Designing a nanobody against a MarR family regulator

How does a binder grip a surface where charged and greasy side chains sit side by side? This site, on a MarR family transcriptional regulator from Velamenicoccus archaeovorus, mixes arginines with leucine and proline across helices, strands and loops. Covering the nonpolar parts can pay, but polar groups buried along the way need partners.

Target sequence: MSQLMPTIMRGILKRHADEVTSGEITISQYLVMEMLRRKGAMKMTQIALEMGITLPAATGLIDRLHGTKILDRLYDQDDRRVVRIHLTPKGCRLFLQLSRKREKMVKHIFGKISEEERQTYLKILRKIRDVIYEKP

Starting nanobody: QVQLVESGGGLVQPGGSLRLSCAASRSIVSIYTMGWYRQAPGKERESVASHTRGGIRLYADSVKGRFTISRDNAKNTVYLQMNSLKPEDTAVYYCTTLYDDDGEPSWGQGTQVTVSS

Here is the predicted structure of the unmutated complex.
Amino acid sequence: MSQLMPTIMRGILKRHADEVTSGEITISQYLVMEMLRRKGAMKMTQIALEMGITLPAATGLIDRLHGTKILDRLYDQDDRRVVRIHLTPKGCRLFLQLSRKREKMVKHIFGKISEEERQTYLKILRKIRDVIYEKP
Amino acid sequence: QVQLVESGGGLVQPGGSLRLSCAASRSIVSIYTMGWYRQAPGKERESVASHTRGGIRLYADSVKGRFTISRDNAKNTVYLQMNSLKPEDTAVYYCTTLYDDDGEPSWGQGTQVTVSS
Repeated sequence: MSQLMPTIMRGILKRHADEVTSGEITISQYLVMEMLRRKGAMKMTQIALEMGITLPAATGLIDRLHGTKILDRLYDQDDRRVVRIHLTPKGCRLFLQLSRKREKMVKHIFGKISEEERQTYLKILRKIRDVIYEKP
Repeated sequence: QVQLVESGGGLVQPGGSLRLSCAASRSIVSIYTMGWYRQAPGKERESVASHTRGGIRLYADSVKGRFTISRDNAKNTVYLQMNSLKPEDTAVYYCTTLYDDDGEPSWGQGTQVTVSS
């Protein structure tokens, strides 16, 4: 059990890199885009915290995406020294294209297992999610 | 599927003011991030201001302190108050939605702002 999960996770990440992002952006950059799409504009420190990485590492990820106009840096009205990272319309379009590729990858993986197996897997995943997010 | 209609553009002298409006076809300005973008001739479309769904107001460095974005949820409308206008603010101004789900951003047709003597 313990060695199977890391093996599966590495396999999924490799397929994602090969089939979804395809060298256009890194997986980490894709995950930042997903987070911004879902949560909206974020401070660099919030991005670093949510990604579990250092601030310099988050800055590097953001700088590359900013250079290609996928992200904007915008200034807060109430504290004009505060910069928030915002997904541009170009970035939104790219993310949607990549998300459609990710959906195809996921459907292909689940298409190799039976409906009964898939439902059992989802039931198990829900139980695991509930344990992980159980209140202290 | 959202239709956005910009209005309020025009010709104004440097130092002047204009107020742009963006009317949405559905009640969405309180639940989506709304943005103003602009495109000058021969340049790429650039961010001007954003009003996040959480109420945070954000501005490009070039317009902060001069422009104010606001919304009126009852009228389903987003505004851009533009003060102290400069010739470099001359552009077509577009309103847009930024979805957090599967939809592509919606754009209006744009409204021309010209700042010149």

All structures and binding changes here come from a computer model's assessment of each variant, not from experiments. Residues are numbered sequentially along each chain, without an antibody numbering scheme. Each round mutates the baseline, the best nanobody so far.

Round 1 changes Leu98 to Arg in the binder's CDR3 loop. The leucine rests against target Pro89. Can a charged side chain do that job?

Prediction: The variant is expected to be a weaker binder, and Leu98 stays. The model finds no convincing placement for it, plausibly because a charge is costly to bury against proline's nonpolar ring.

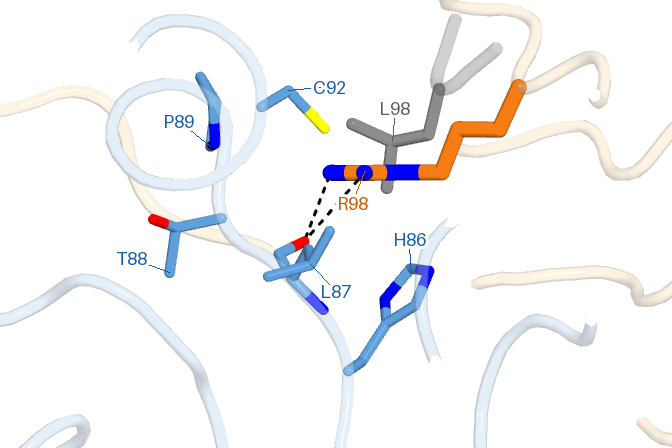
Leu98 to Arg near target His86, Thr88 and Pro89, with the old side chain gray, the new one orange and target residues blue. These views use one predicted model apiece and draw its polar contacts as dashes; only those that persist from model to model count as bonds in the text.

Round 2 turns Ile56 to Gly in CDR2, removing a side chain that leans on target Arg84. How much does that contact matter?

Prediction: Expected binding is about the same, so the baseline keeps Ile56. Glycine makes no lasting contact, which suggests that this packing contributes little.

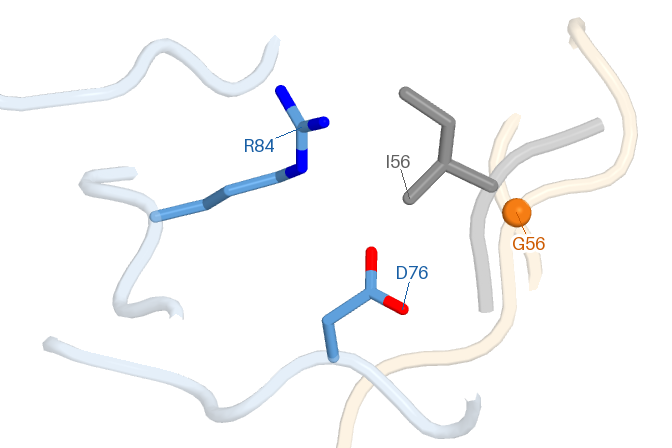
Ile56 to Gly beside target Asp76 and Arg84.

Round 3 takes Tyr32 to Leu in CDR1, where the tyrosine has no consistent contact with the target. Does such a position count?

Prediction: This design is expected to be a stronger binder and becomes the baseline. Leu32 makes no steady contact either, but binder Glu44 gains a salt bridge to target Lys69, while binder Ser50 and Pro105 pack against target His86 and Arg93, respectively. The effect looks indirect, perhaps a change in how the nanobody settles.

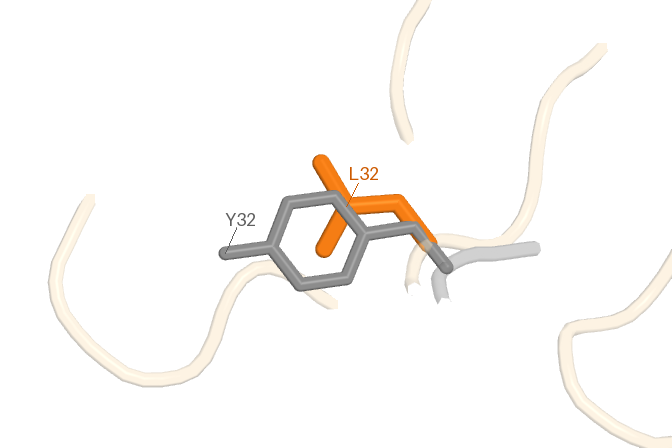
Tyr32 to Leu, with no target residue close enough to draw.

Round 4 pairs Thr52 to Ile in CDR2 with Glu104 to Met in CDR3. The threonine grazes target Ala41, and the glutamate touches target Leu96 and forms a salt bridge with target Arg100. What happens when both turn nonpolar?

Prediction: A stronger binder is expected, and both mutations carry forward. Ile52 covers target Gly40 and Ala41, while Met104 gives up the salt bridge and lies against target Arg93 and Leu96. Binder Leu32 now reaches target Gly40, though binder Tyr99 loses some packing. Added nonpolar contact may outweigh the losses, but neither mutation can be credited alone.

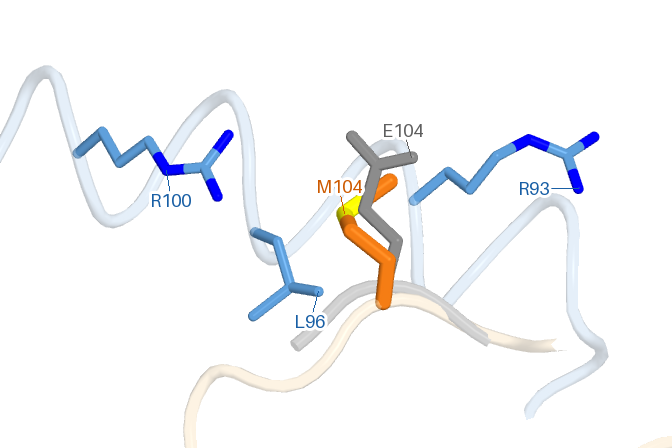
Glu104 to Met among target Arg93, Leu96 and Arg100.

Round 5 switches Ile52 to Met. The isoleucine sits on target Gly40 and Ala41. Is an unbranched nonpolar side chain equivalent?

Prediction: The methionine version is expected to bind more weakly, so Ile52 remains. Met52 touches the same residues, yet contacts disappear elsewhere, including binder Leu32 with target Gly40 and binder Leu98 with target Thr88. The stiffer isoleucine may hold the neighboring loops in a better position.

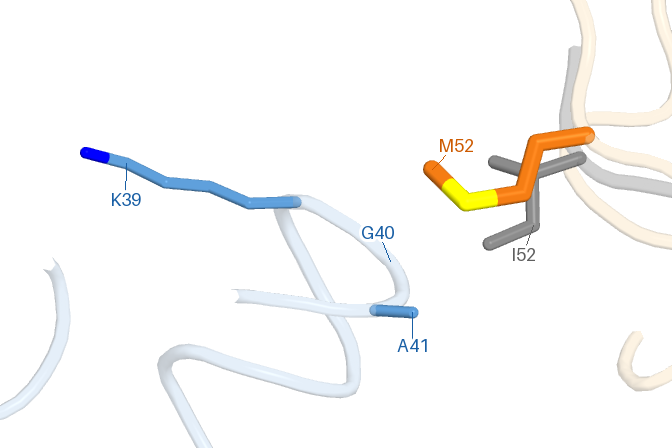
Ile52 to Met next to target Lys39, Gly40 and Ala41.

Round 6 combines Leu98 to Ile with Tyr99 to Asn. The leucine contacts target Thr88, Pro89 and Cys92, and the tyrosine's backbone hydrogen-bonds to target Arg37. How does CDR3 take the pair?

Prediction: Together they are expected to make a stronger binder, the new baseline. Ile98 packs against target His86, Thr88 and Pro89. Asn99 hydrogen-bonds to both the backbone and side chain of target Arg37 and also touches Cys92. Its small amide seems well matched to these polar groups, though the two mutations share the result.

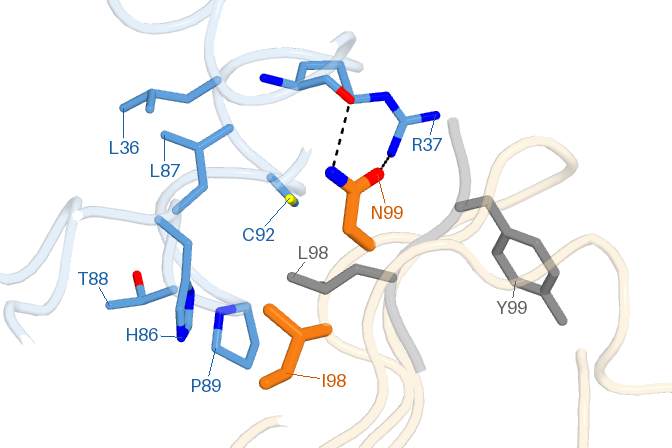
Leu98 to Ile and Tyr99 to Asn near target Arg37, His86, Thr88, Pro89 and Cys92.

Round 7 returns Ile98 to Leu while keeping Asn99. The isoleucine lies across target His86, Thr88 and Pro89. Does the position of a methyl branch matter?

Prediction: The reversal is expected to give a weaker binder, and Ile98 stays. Leu98 has no stable contact here, and Asn99 loses its hydrogen bonds to target Arg37. Since leucine did pack alongside Tyr99, isoleucine's advantage may lie partly in positioning the asparagine.

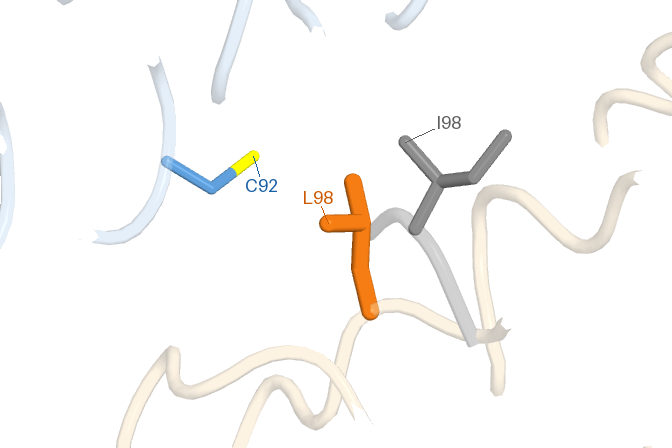
Ile98 to Leu near target Cys92, with the old binder laid onto the new pose.

Round 8 brings Ser50 to Asn and Ile52 to Ser in CDR2. Ser50 touches and hydrogen-bonds to target His86, while Ile52 covers target Gly40 and Ala41. What does a more polar loop do?

Prediction: Weaker binding is expected, and neither mutation is kept. Asn50 still hydrogen-bonds to His86 and adds contact with target Leu74, but Ser52 falls out of touch, and binder Leu32 loses target Gly40. Lost packing is a likely cause, although the asparagine may contribute.

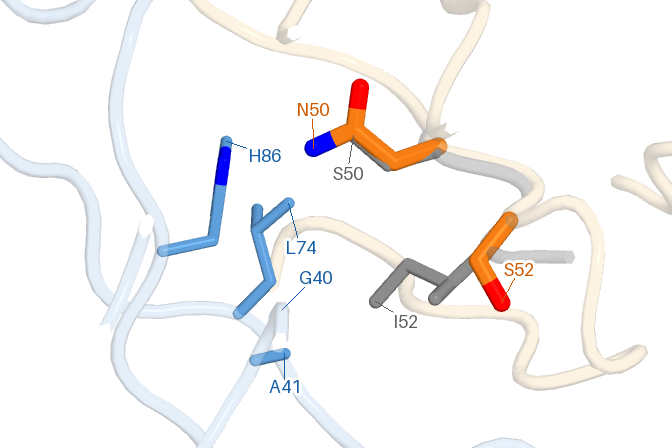
Ser50 to Asn and Ile52 to Ser with target Gly40, Ala41, Leu74 and His86.

Round 9 changes Ile98 to Phe, again at the contact with target His86, Thr88 and Pro89. How does an aromatic ring compare?

Prediction: This variant is expected to be a weaker binder, leaving Ile98 in place. Phe98 reaches target Thr88, Pro89 and Cys92 but not His86. Binder Asp100 gains a salt bridge to target Arg37, while Asn99 loses its bond to that arginine's backbone. As with leucine, a different shape appears to disturb the neighboring residue.

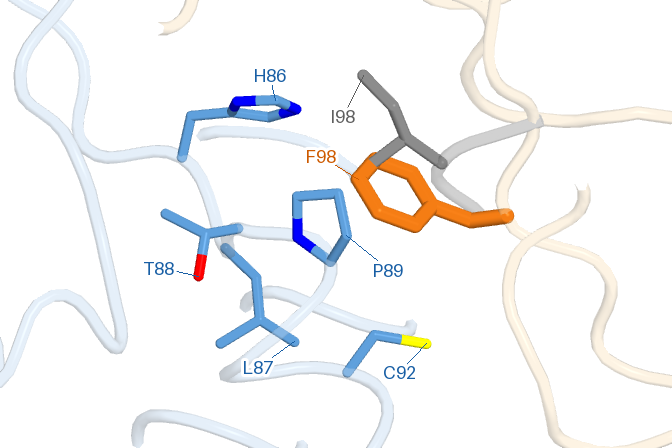
Ile98 to Phe near target His86, Thr88, Pro89 and Cys92, with the old binder laid onto the new pose.

Round 10 joins Leu58 to Phe in CDR2 with Ile98 to Leu. Leu58 nestles among target Leu74, Asp76 and Arg84, and Ile98 meets target His86, Thr88 and Pro89. What do these nonpolar swaps do together?

Prediction: A much weaker binder is expected, with no reliable docked arrangement, so the baseline stands. Leu98 alone costs less in round 7, which suggests that Phe58 adds harm, perhaps by crowding the target's strands.

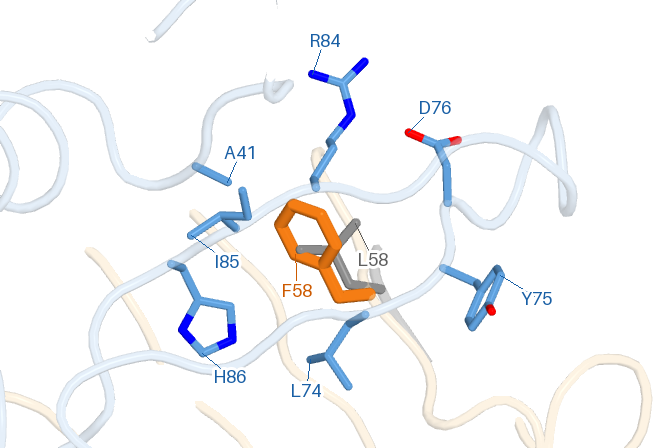
Leu58 to Phe near target Leu74, Asp76 and Arg84, with the variant laid onto the earlier design's pose.

Round 11 makes Ser50 to Asp and Arg57 to His in CDR2. The serine hydrogen-bonds to target His86. The arginine lies along target Gln77, bonding through both backbone and side chain. How does the shift toward negative charge play out?

Prediction: The pair is expected to bind far more weakly and is dropped. The model cannot place this variant with confidence. Burying aspartate's charge could be the problem, but the histidine's share is unknown.

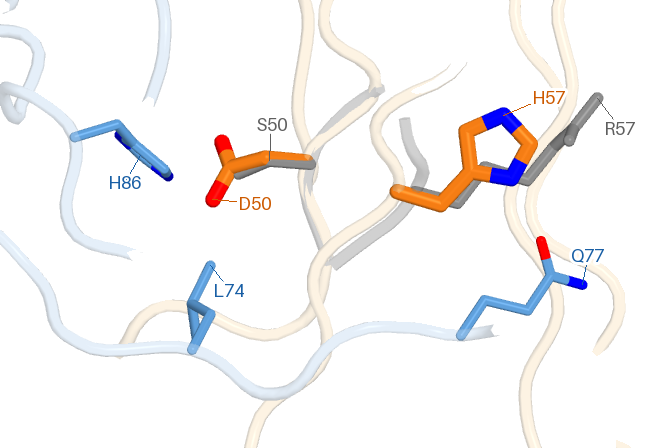
Ser50 to Asp and Arg57 to His near target Leu74, Gln77 and His86, with the variant laid onto the earlier design's pose.

Round 12 changes only Arg57 to Tyr, at the same contact with target Gln77. What is the arginine side chain worth?

Prediction: This is expected to be an about equally strong binder, and Arg57 is retained. Tyr57 loses the side-chain hydrogen bond but preserves the packing and the backbone bond, so those probably matter more than the charge.

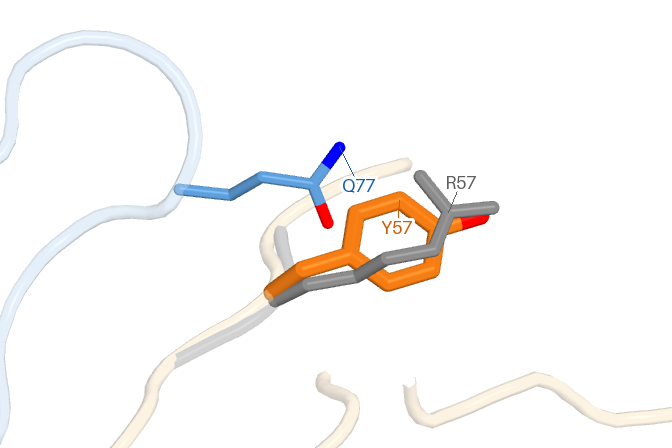
Arg57 to Tyr beside target Gln77.

Round 13 introduces Leu32 to Trp and Ile56 to Trp. The leucine touches target Gly40, and the isoleucine touches target Arg84. What do large rings bring?

Prediction: The double tryptophan is expected to be a weaker binder and is set aside. Trp56 still packs against Arg84, but Trp32 leaves Gly40 and only brushes target Arg38. Position 32 may dislike bulk, as the earlier tyrosine also suggests, though this round cannot isolate it.

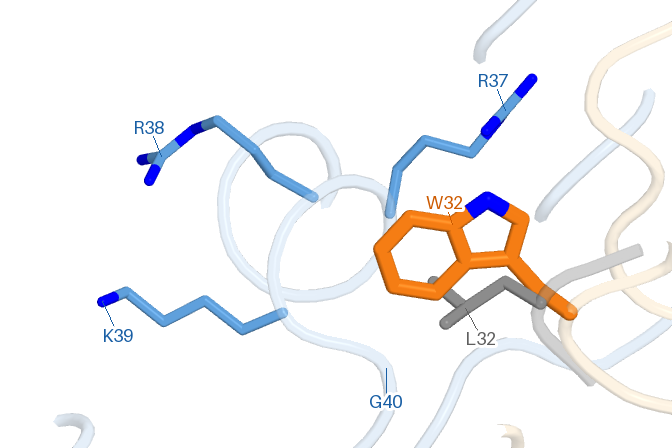
Leu32 to Trp near target Arg37, Arg38, Lys39 and Gly40.

Round 14 couples Arg57 to Gly with Leu58 to Asp. Arg57 pairs with target Gln77, and Leu58 packs against target Leu74, Asp76 and Arg84. Can aspartate make use of that nearby arginine?

Prediction: Far weaker binding is expected, without a trustworthy complex, and the baseline holds. Aspartate would remove nonpolar packing and put a negative charge near target Asp76, while glycine could loosen the backbone pairing. Either might be responsible.

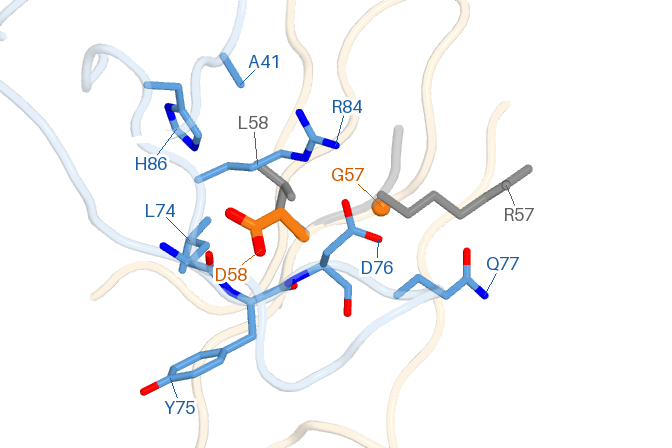
Arg57 to Gly and Leu58 to Asp near target Leu74, Asp76, Gln77 and Arg84, with the variant laid onto the earlier design's pose.

Round 15 tries Thr33 to Ser in CDR1 and Pro105 to Met in CDR3. The threonine skims target Gly40, and the proline sits against target Pro89, Cys92 and Arg93. What does extra flexibility do?

Prediction: This variant is expected to be a much weaker binder and is not kept. No dependable pose emerges. Proline may both shape CDR3 and fit the target helix, although the serine cannot be ruled out as a cause.

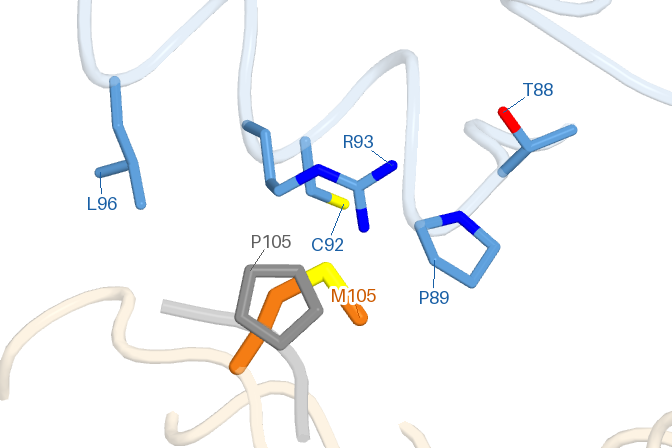
Pro105 to Met near target Pro89, Cys92, Arg93 and Leu96.

The best design overall comes from round 6 and carries Tyr32 to Leu, Thr52 to Ile, Leu98 to Ile, Tyr99 to Asn and Glu104 to Met. It has a confidently modelled interface and is expected to be a far stronger binder than the starting nanobody.

Final sequence: QVQLVESGGGLVQPGGSLRLSCAASRSIVSILTMGWYRQAPGKERESVASHIRGGIRLYADSVKGRFTISRDNAKNTVYLQMNSLKPEDTAVYYCTTINDDDGMPSWGQGTQVTVSS

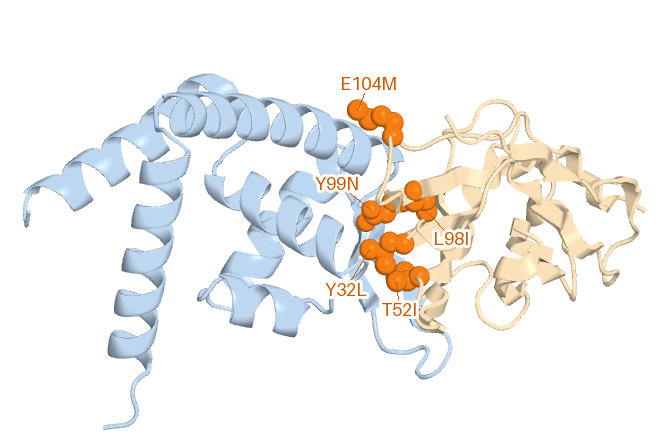
The final complex, with the target pale blue, the binder pale orange and the side chains that differ from the start as orange spheres.

So what does this target want? The predictions favor compact, branched nonpolar side chains: binder Ile52 and Leu32 at the target's Gly40 loop, Leu58 against target Leu74, and Ile98 across target His86, Thr88 and Pro89. The favored design also covers the helix beginning at target Pro89 with binder Met104, Pro105 and Trp107, although none of these is tested alone.

Polar groups are favored where they have a partner, as with binder Asn99 at target Arg37, Ser50 at target His86, and the backbones of binder Arg57 and Tyr59 at target Gln77 and Tyr75. Binder positions 56 and 57 allow some freedom in the side chain.

The predictions argue against methionine at binder position 52 and against arginine, phenylalanine or, beside Asn99, leucine at 98. With less certainty, since the evidence comes largely from paired mutations, they also discourage large rings at 32 or 58, aspartate at 50 or 58, serine at 52, and replacing Pro105.